Researcher: The nanobody covers a surface of strands, loops and helix on a HicB-like antitoxin domain protein from Bacteroidota.

The target is MTITAIIEQGEDGWLVGQLKEFPAVIDQGKTVEELKQNLLAGLQFYLEVQADLTTQEYAGRTYTQESLVA

The starting nanobody is EVQLVESGGGLVQAGGSLGLSCSASGLLLVFGIAGWYRQAPGKQREFVARITISGSINYADTVKGRFTISRDNAKNTVYLQMNSLKPEDTAVYYCSSQPTLDERYWGQGTLVTVSS

Backbone model:
């Protein structure tokens, strides 16, 4: 699966980017490389927060967890 | 039901300091872009500072070195520490949250007055 950055010229000379596959992941950088690194770091944090929120929905419920590797 | 509530505004003398906070409900400030804008009477709203999901921070040139944005994800709150205040910093300060590029929310604003 390829993750795509959509990049625009932002205000103040910075680049602004959004992940096409994860629209809530928005970040910035002075170069394309910095922006790509920030978007990937942002994606990792986004997934961690979403995982925590999902687990919270199961508070007080009986469940099991199984890891998947793709 | 998204609400952004700013606090901490007030009257301060030039050279002084003031801390602003913005508490959010109905969304998480860590997602997308959170930031601060300000609007002086008779002027357009202008960018002050922003912080992104990765923690990338940017400031307007007019406040760089004097203002500091920070975020407390556990409290769902973003802060603006303002030091070395000048009369030209007088404005209504607005908290902003941009969870997507096409969606932006604003607080009601908090007035900062810097006297000479």
């Amino acid at each position: 699966m390829t993750i795509t950055a959509i990049i625009e010229q932002g205000e103040d000379g910075w680049l602004v980017g959004q992940l096409k596959e994860f629209p809530a992941v928005i970040d910035q950088g002075k170069t394309v490389e910095e922006l790509k690194q920030n978007l990937l770091a942002g994606l990792q944090f986004y997934l961690e927060v979403q995982a925590d929120l999902t687990t919270q929905e199961y508070a007080g419920r009986t469940y099991t967890q199984e890891s998947l590797v793709a | 039901e998204v609400q952004l509530v700013e606090s901490g505004g007030g009257l301060v003398q030039a050279g002084g300091s003031l801390g602003l906070s913005c508490s959010a409900s109905g969304l998480l400030l860590v997602f997308g872009i959170a930031g601060w804008y300000r609007q002086a009477p008779g002027k357009q709203r202008e960018f002050v500072a922003r912080i992104t999901i990765s923690g990338s921070i940017n400031y307007a040139d007019t406040v760089k070195g004097r203002f500091t944005i920070s975020r407390d994800n556990a409290k769902n709150t973003v802060y603006l520490q303002m030091n070395s205040l000048k009369p030209e910093d007088t404005a209504v300060y607005y908290c902003s949250s941009q969870p997507t590029l096409d969606e932006r929310y604003w607080g009601q604003g908090t007035l900062v007055t810097v006297s000479s």

How does it sit?

Modeller: CDR1 lies against the target's hydrophobic F45, Y46 and V49, CDR2 meets its polar D27 and Q28, and CDR3 reaches its Q18 and I26. All structures and binding effects here are computed, not measured. Numbering is sequential along each chain, and each trial modifies the best design so far, the parent.

Researcher: What do R50->N and N58->Q in CDR2 do?

Modeller: They are predicted to improve binding. Both positions lose their bonds to target D12, including a salt bridge, which therefore seems dispensable. N50 keeps a hydrogen bond to target Q28, Q58 still rests on target W14, and binder L101 gains target V16. This becomes the parent.

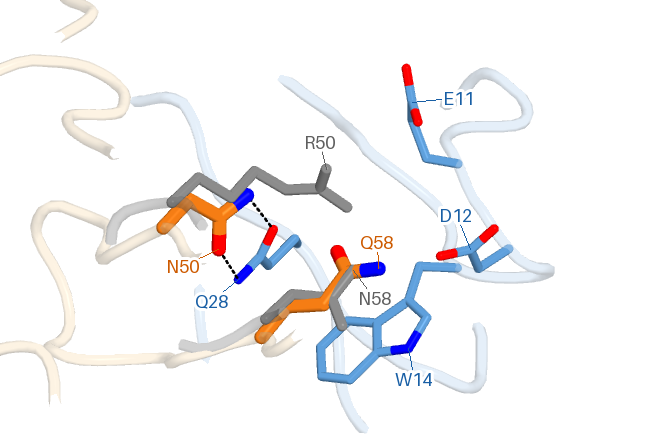
R50->N and N58->Q near target E11, D12, W14 and Q28, with old side chains gray, new ones orange and target residues blue. In every panel, a dashed line is a polar contact in that particular model; some don't hold up in repeat predictions, and the text doesn't count them.

Researcher: And I53->S with I57->V, also in CDR2?

Modeller: Predicted affinity decreases sharply. I53 lies against G42, F45 and Y46 of the target helix, a patch that small, polar serine hardly reaches. Position 57 is peripheral either way, so lost hydrophobic packing is the likelier cause.

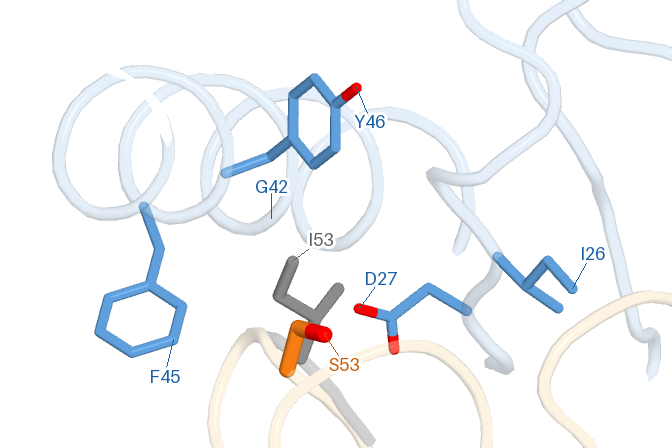
I53->S near target G42, F45 and Y46.

Researcher: What about G32->Q in CDR1 and L101->V in CDR3?

Modeller: The modelled interface deteriorates badly. Glutamine finds no stable partner, while the shorter valine trades target V16, Q18 and I26 for E8 alone. Leucine's reach probably matters, though losing glycine could also strain CDR1.

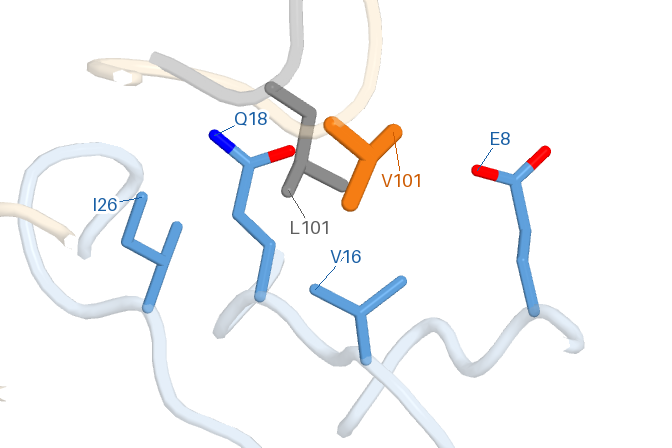
L101->V near target E8, V16, Q18 and I26.

Researcher: How about L28->G in CDR1 with S54->A in CDR2?

Modeller: That design is predicted to bind much worse, and cannot be placed reliably. Glycine removes the side chain touching target L53, and alanine lacks the hydroxyl that bonds to target D27. Either loss could contribute.

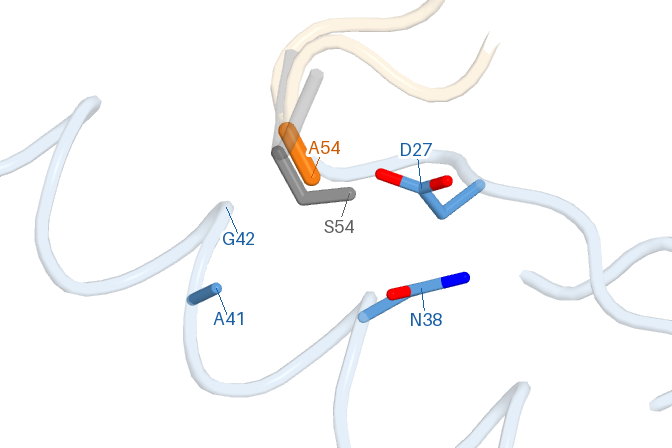
S54->A near target D27, N38 and A41.

Researcher: Take F31->L in CDR1 with T52->V in CDR2.

Modeller: Predicted affinity falls steeply, and the pose becomes uncertain. Leucine offers less surface than the ring covering target Y46, V49 and Q50. Valine matches threonine's shape but cannot supply its hydrogen bond to target D27.

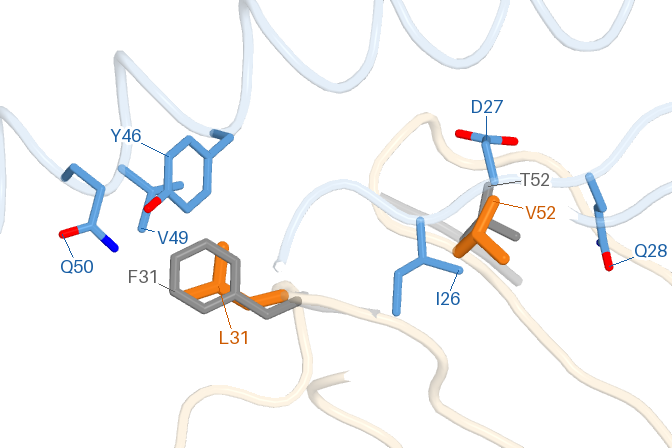
F31->L and T52->V near target D27, Y46, V49 and Q50.

Researcher: What happens with N50->F and Q58->E?

Modeller: They are predicted to impair binding severely, leaving no dependable pose. Phenylalanine cannot hydrogen-bond to target Q28, and glutamate may be repelled by the target's nearby E11 and D12.

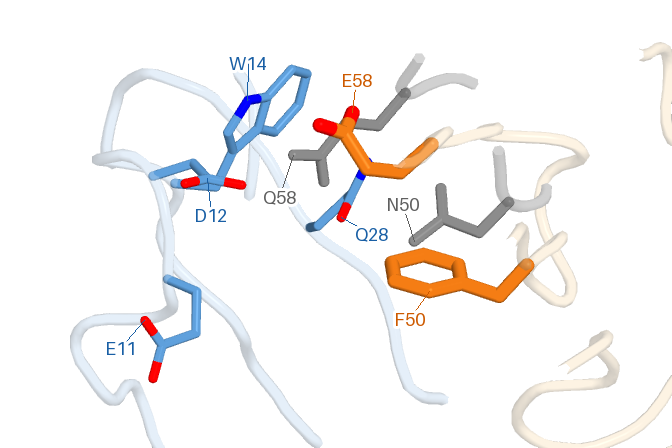
N50->F and Q58->E near target E11, D12, W14 and Q28.

Researcher: And S54->L with Q58->L?

Modeller: The modelled interface deteriorates greatly, with no settled arrangement. Leucine might suit target W14 at position 58, but at 54 it puts hydrophobic bulk where serine bonds to target D27.

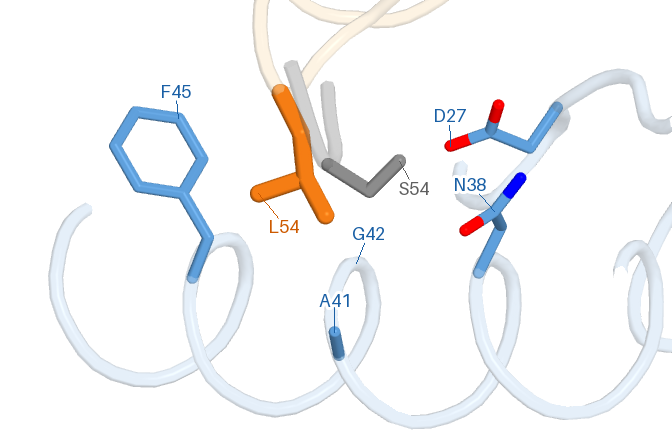
S54->L near target D27, N38 and A41.

Researcher: What of I53->G with S56->F in CDR2?

Modeller: The pair is predicted to bind far worse, and its placement is unclear. Glycine has no side chain to cover the target helix, and phenylalanine lacks the hydroxyl that S56 can offer target Q28.

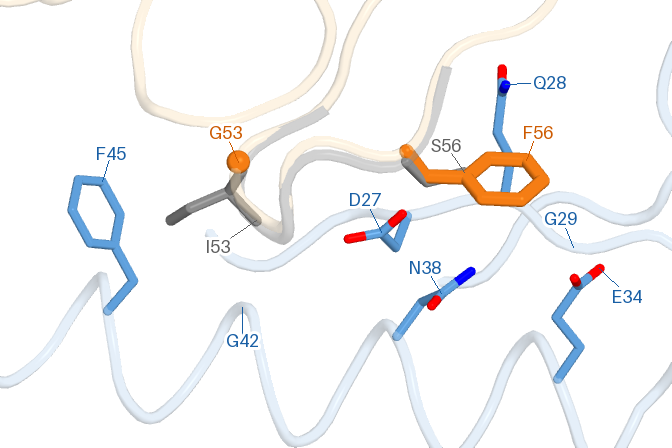
I53->G and S56->F near target Q28, G42 and F45.

Researcher: How do L28->Y in CDR1 and P99->V in CDR3 fare?

Modeller: Predicted affinity increases, making this the parent. Their own contacts explain little: tyrosine still touches target L53, and valine only grazes target P23 and I26. Elsewhere, binder I33 gains target V16 and D27, and framework Y37 gains target E11. Removing proline may let the nanobody settle differently.

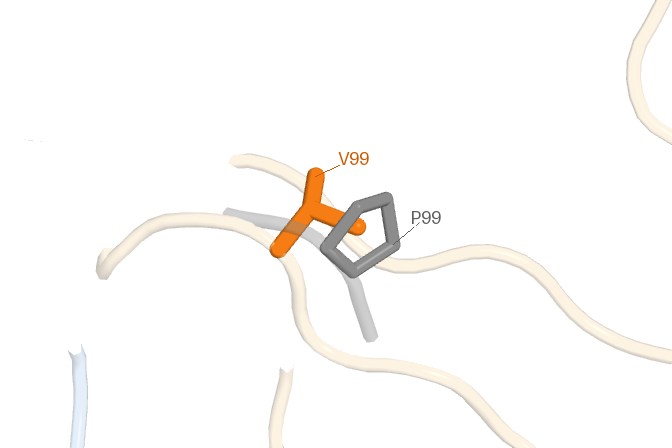
P99->V, with no target residue close enough to be drawn.

Researcher: What follows from N50->M with I57->L?

Modeller: A large decrease in predicted affinity, with no trustworthy pose. Position 57 makes little contact, so suspicion falls on methionine, a poor substitute for the amide bonding to target Q28.

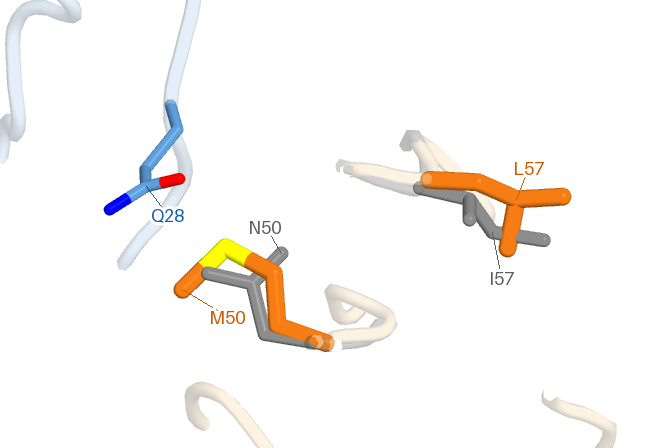
N50->M and I57->L near target Q28.

Researcher: And I33->R in CDR1 with S54->G?

Modeller: They are predicted to impair binding. Arginine gains a salt bridge to target E11 and a hydrogen bond to target Q28, but gives up packing on I26 and D27. Glycine keeps only the backbone bond to D27, and binder I53 slips off target G42 and F45. The new bonds apparently cannot compensate.

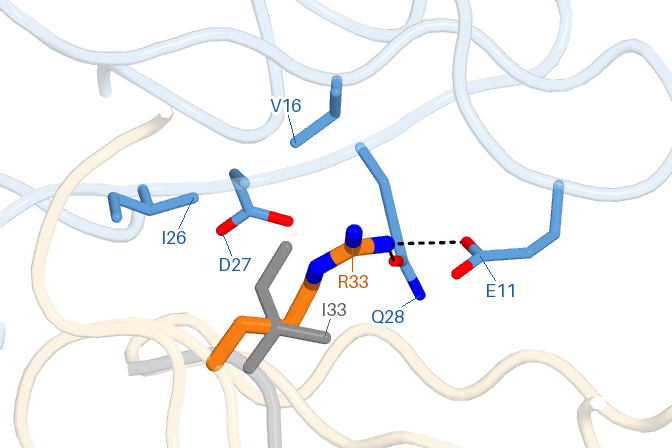
I33->R near target E11, V16, I26 and Q28.

Researcher: What about Y28->Q with S54->D?

Modeller: The modelled interface deteriorates markedly. Glutamine lets go of target L53. Aspartate loses both hydrogen bonds to target D27 and sets a like charge beside it, probably causing repulsion.

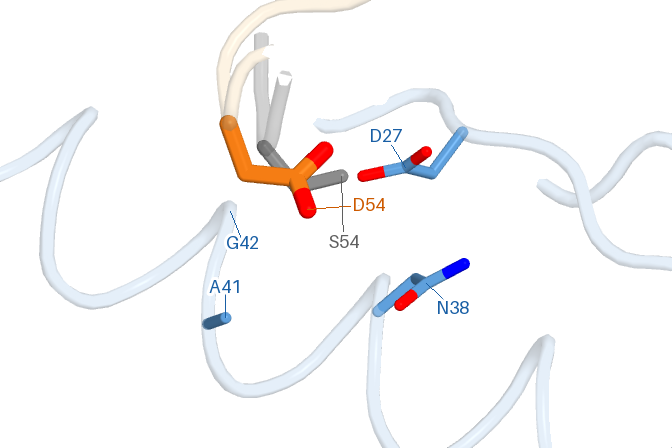
S54->D near target D27, N38 and A41.

Researcher: And Y28->Q with T100->R in CDR3?

Modeller: This design is predicted to bind better and becomes the parent. Arginine keeps threonine's contact with target Q18 and reaches P23, packing against it and hydrogen-bonding to its backbone. Binder D102 also no longer sits close to the like-charged target E8. Glutamine again has no lasting contact, which points to aspartate as the previous trial's problem.

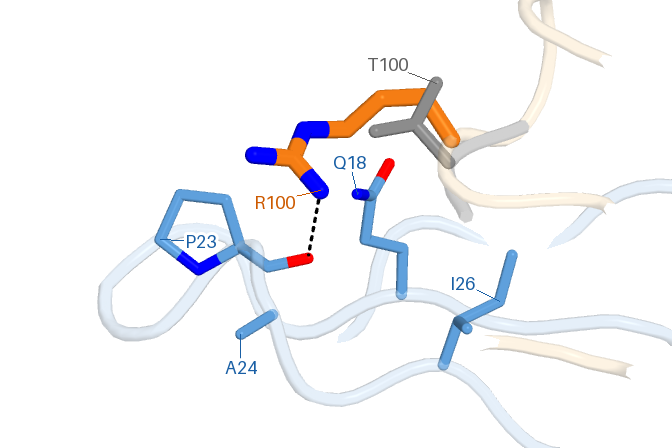
T100->R near target Q18 and P23.

Researcher: What do N50->F and R100->G give?

Modeller: Predicted affinity drops heavily, and the pose is unresolved. Neither side chain can make its predecessor's hydrogen bond, to target Q28 and P23 respectively, and glycine may also loosen CDR3.

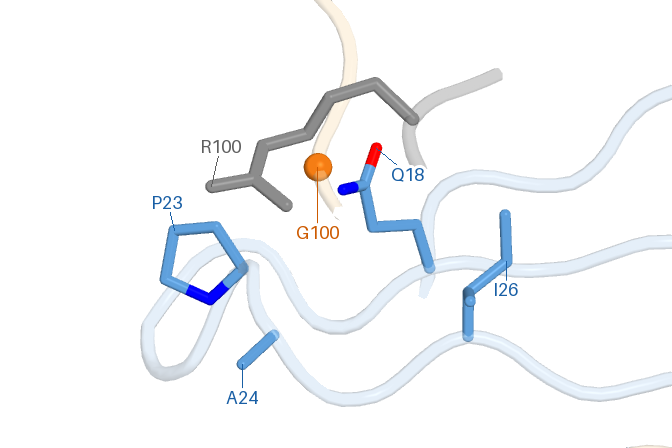
R100->G near target Q18 and P23, with the variant laid onto the parent's pose.

Researcher: Suppose N50->R and R100->T restore the starting residues.

Modeller: That is predicted to bind worse. R50 bonds to target Q28 and touches E11, without recovering the D12 salt bridge. Threonine loses target P23, binder L101 loses its backbone bond to target Q18, and binder D102 again approaches target E8. The weaker CDR3 contacts may be responsible.

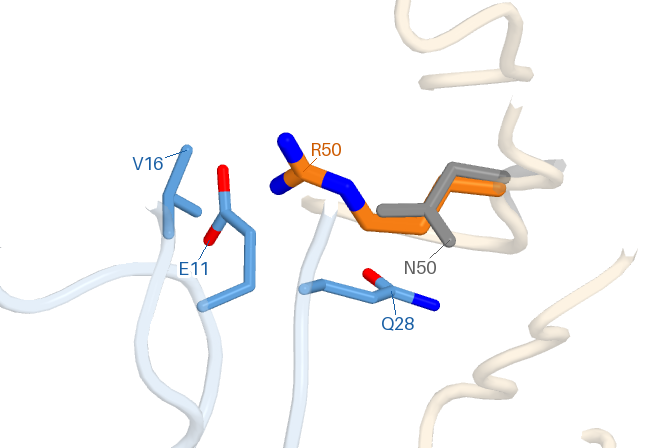
N50->R near target E11, V16 and Q28.

Researcher: How about I53->Y with I57->T?

Modeller: The modelled interface deteriorates substantially. Tyrosine still lies on target G42 and F45, and position 57 stays marginal, so the contacts do not explain it.

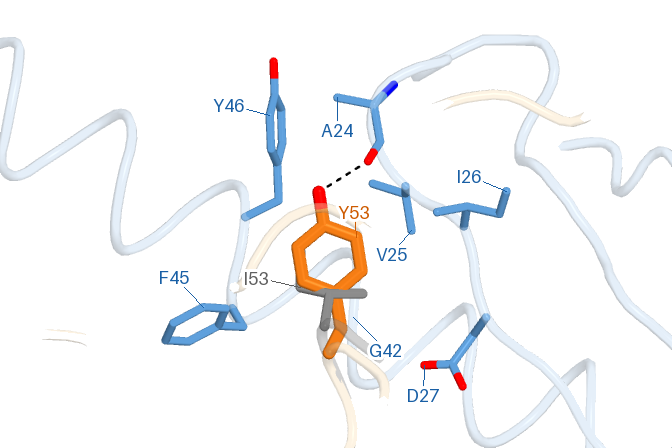
I53->Y near target G42, F45 and Y46.

Researcher: And I33->G with T52->D?

Modeller: They are predicted to impair binding greatly, with no convincing pose. Glycine strips away the side chain covering target V16 and I26, while aspartate would confront target D27 with a negative charge where threonine donates a hydrogen bond.

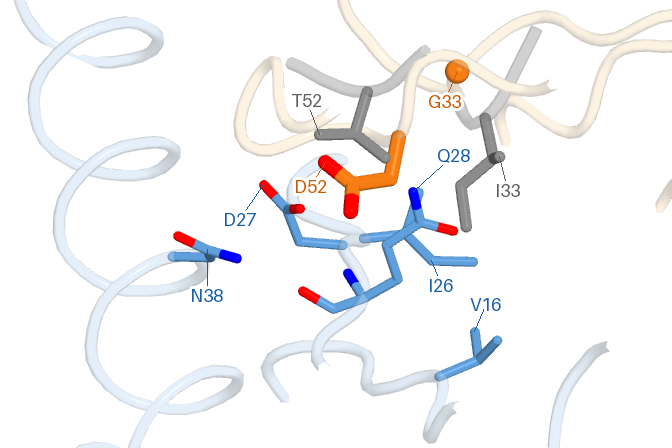
I33->G and T52->D near target V16, I26 and D27, with the variant laid onto the parent's pose.

Researcher: Which design is best overall?

Modeller: The one carrying L28->Q, R50->N, N58->Q, P99->V and T100->R. It is predicted to bind far better than the start, with a confidently modelled interface.

Its sequence is EVQLVESGGGLVQAGGSLGLSCSASGLQLVFGIAGWYRQAPGKQREFVANITISGSIQYADTVKGRFTISRDNAKNTVYLQMNSLKPEDTAVYYCSSQVRLDERYWGQGTLVTVSS

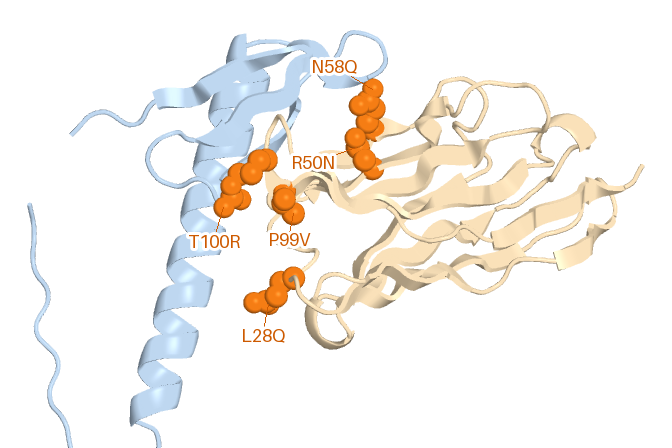
The whole final complex, target pale blue and binder pale orange, with side chains that differ from the start as orange spheres.

Researcher: What does this target want from a binder?

Modeller: Replacements came in pairs, so individual preferences are inferences. The predictions favor hydrophobic cover on two patches: binder F31 and I53 on the target helix around G42, F45, Y46 and V49, and binder I33 and L101 on the strands around V16 and I26.

They also favor neutral polar partners, with binder T52 and S54 bonding to target D27, N50 and S56 to target Q28, and Q58 beside target W14 and E11. Arginine at binder position 100 suits the reach to target P23's backbone, while contact from binder position 28 seems optional.

They argue against acidic residues near target D27 or E11, hydrophobic replacements at the hydrogen-bonding CDR2 positions, shrinking the hydrophobic anchors, and sacrificing packing for a salt bridge.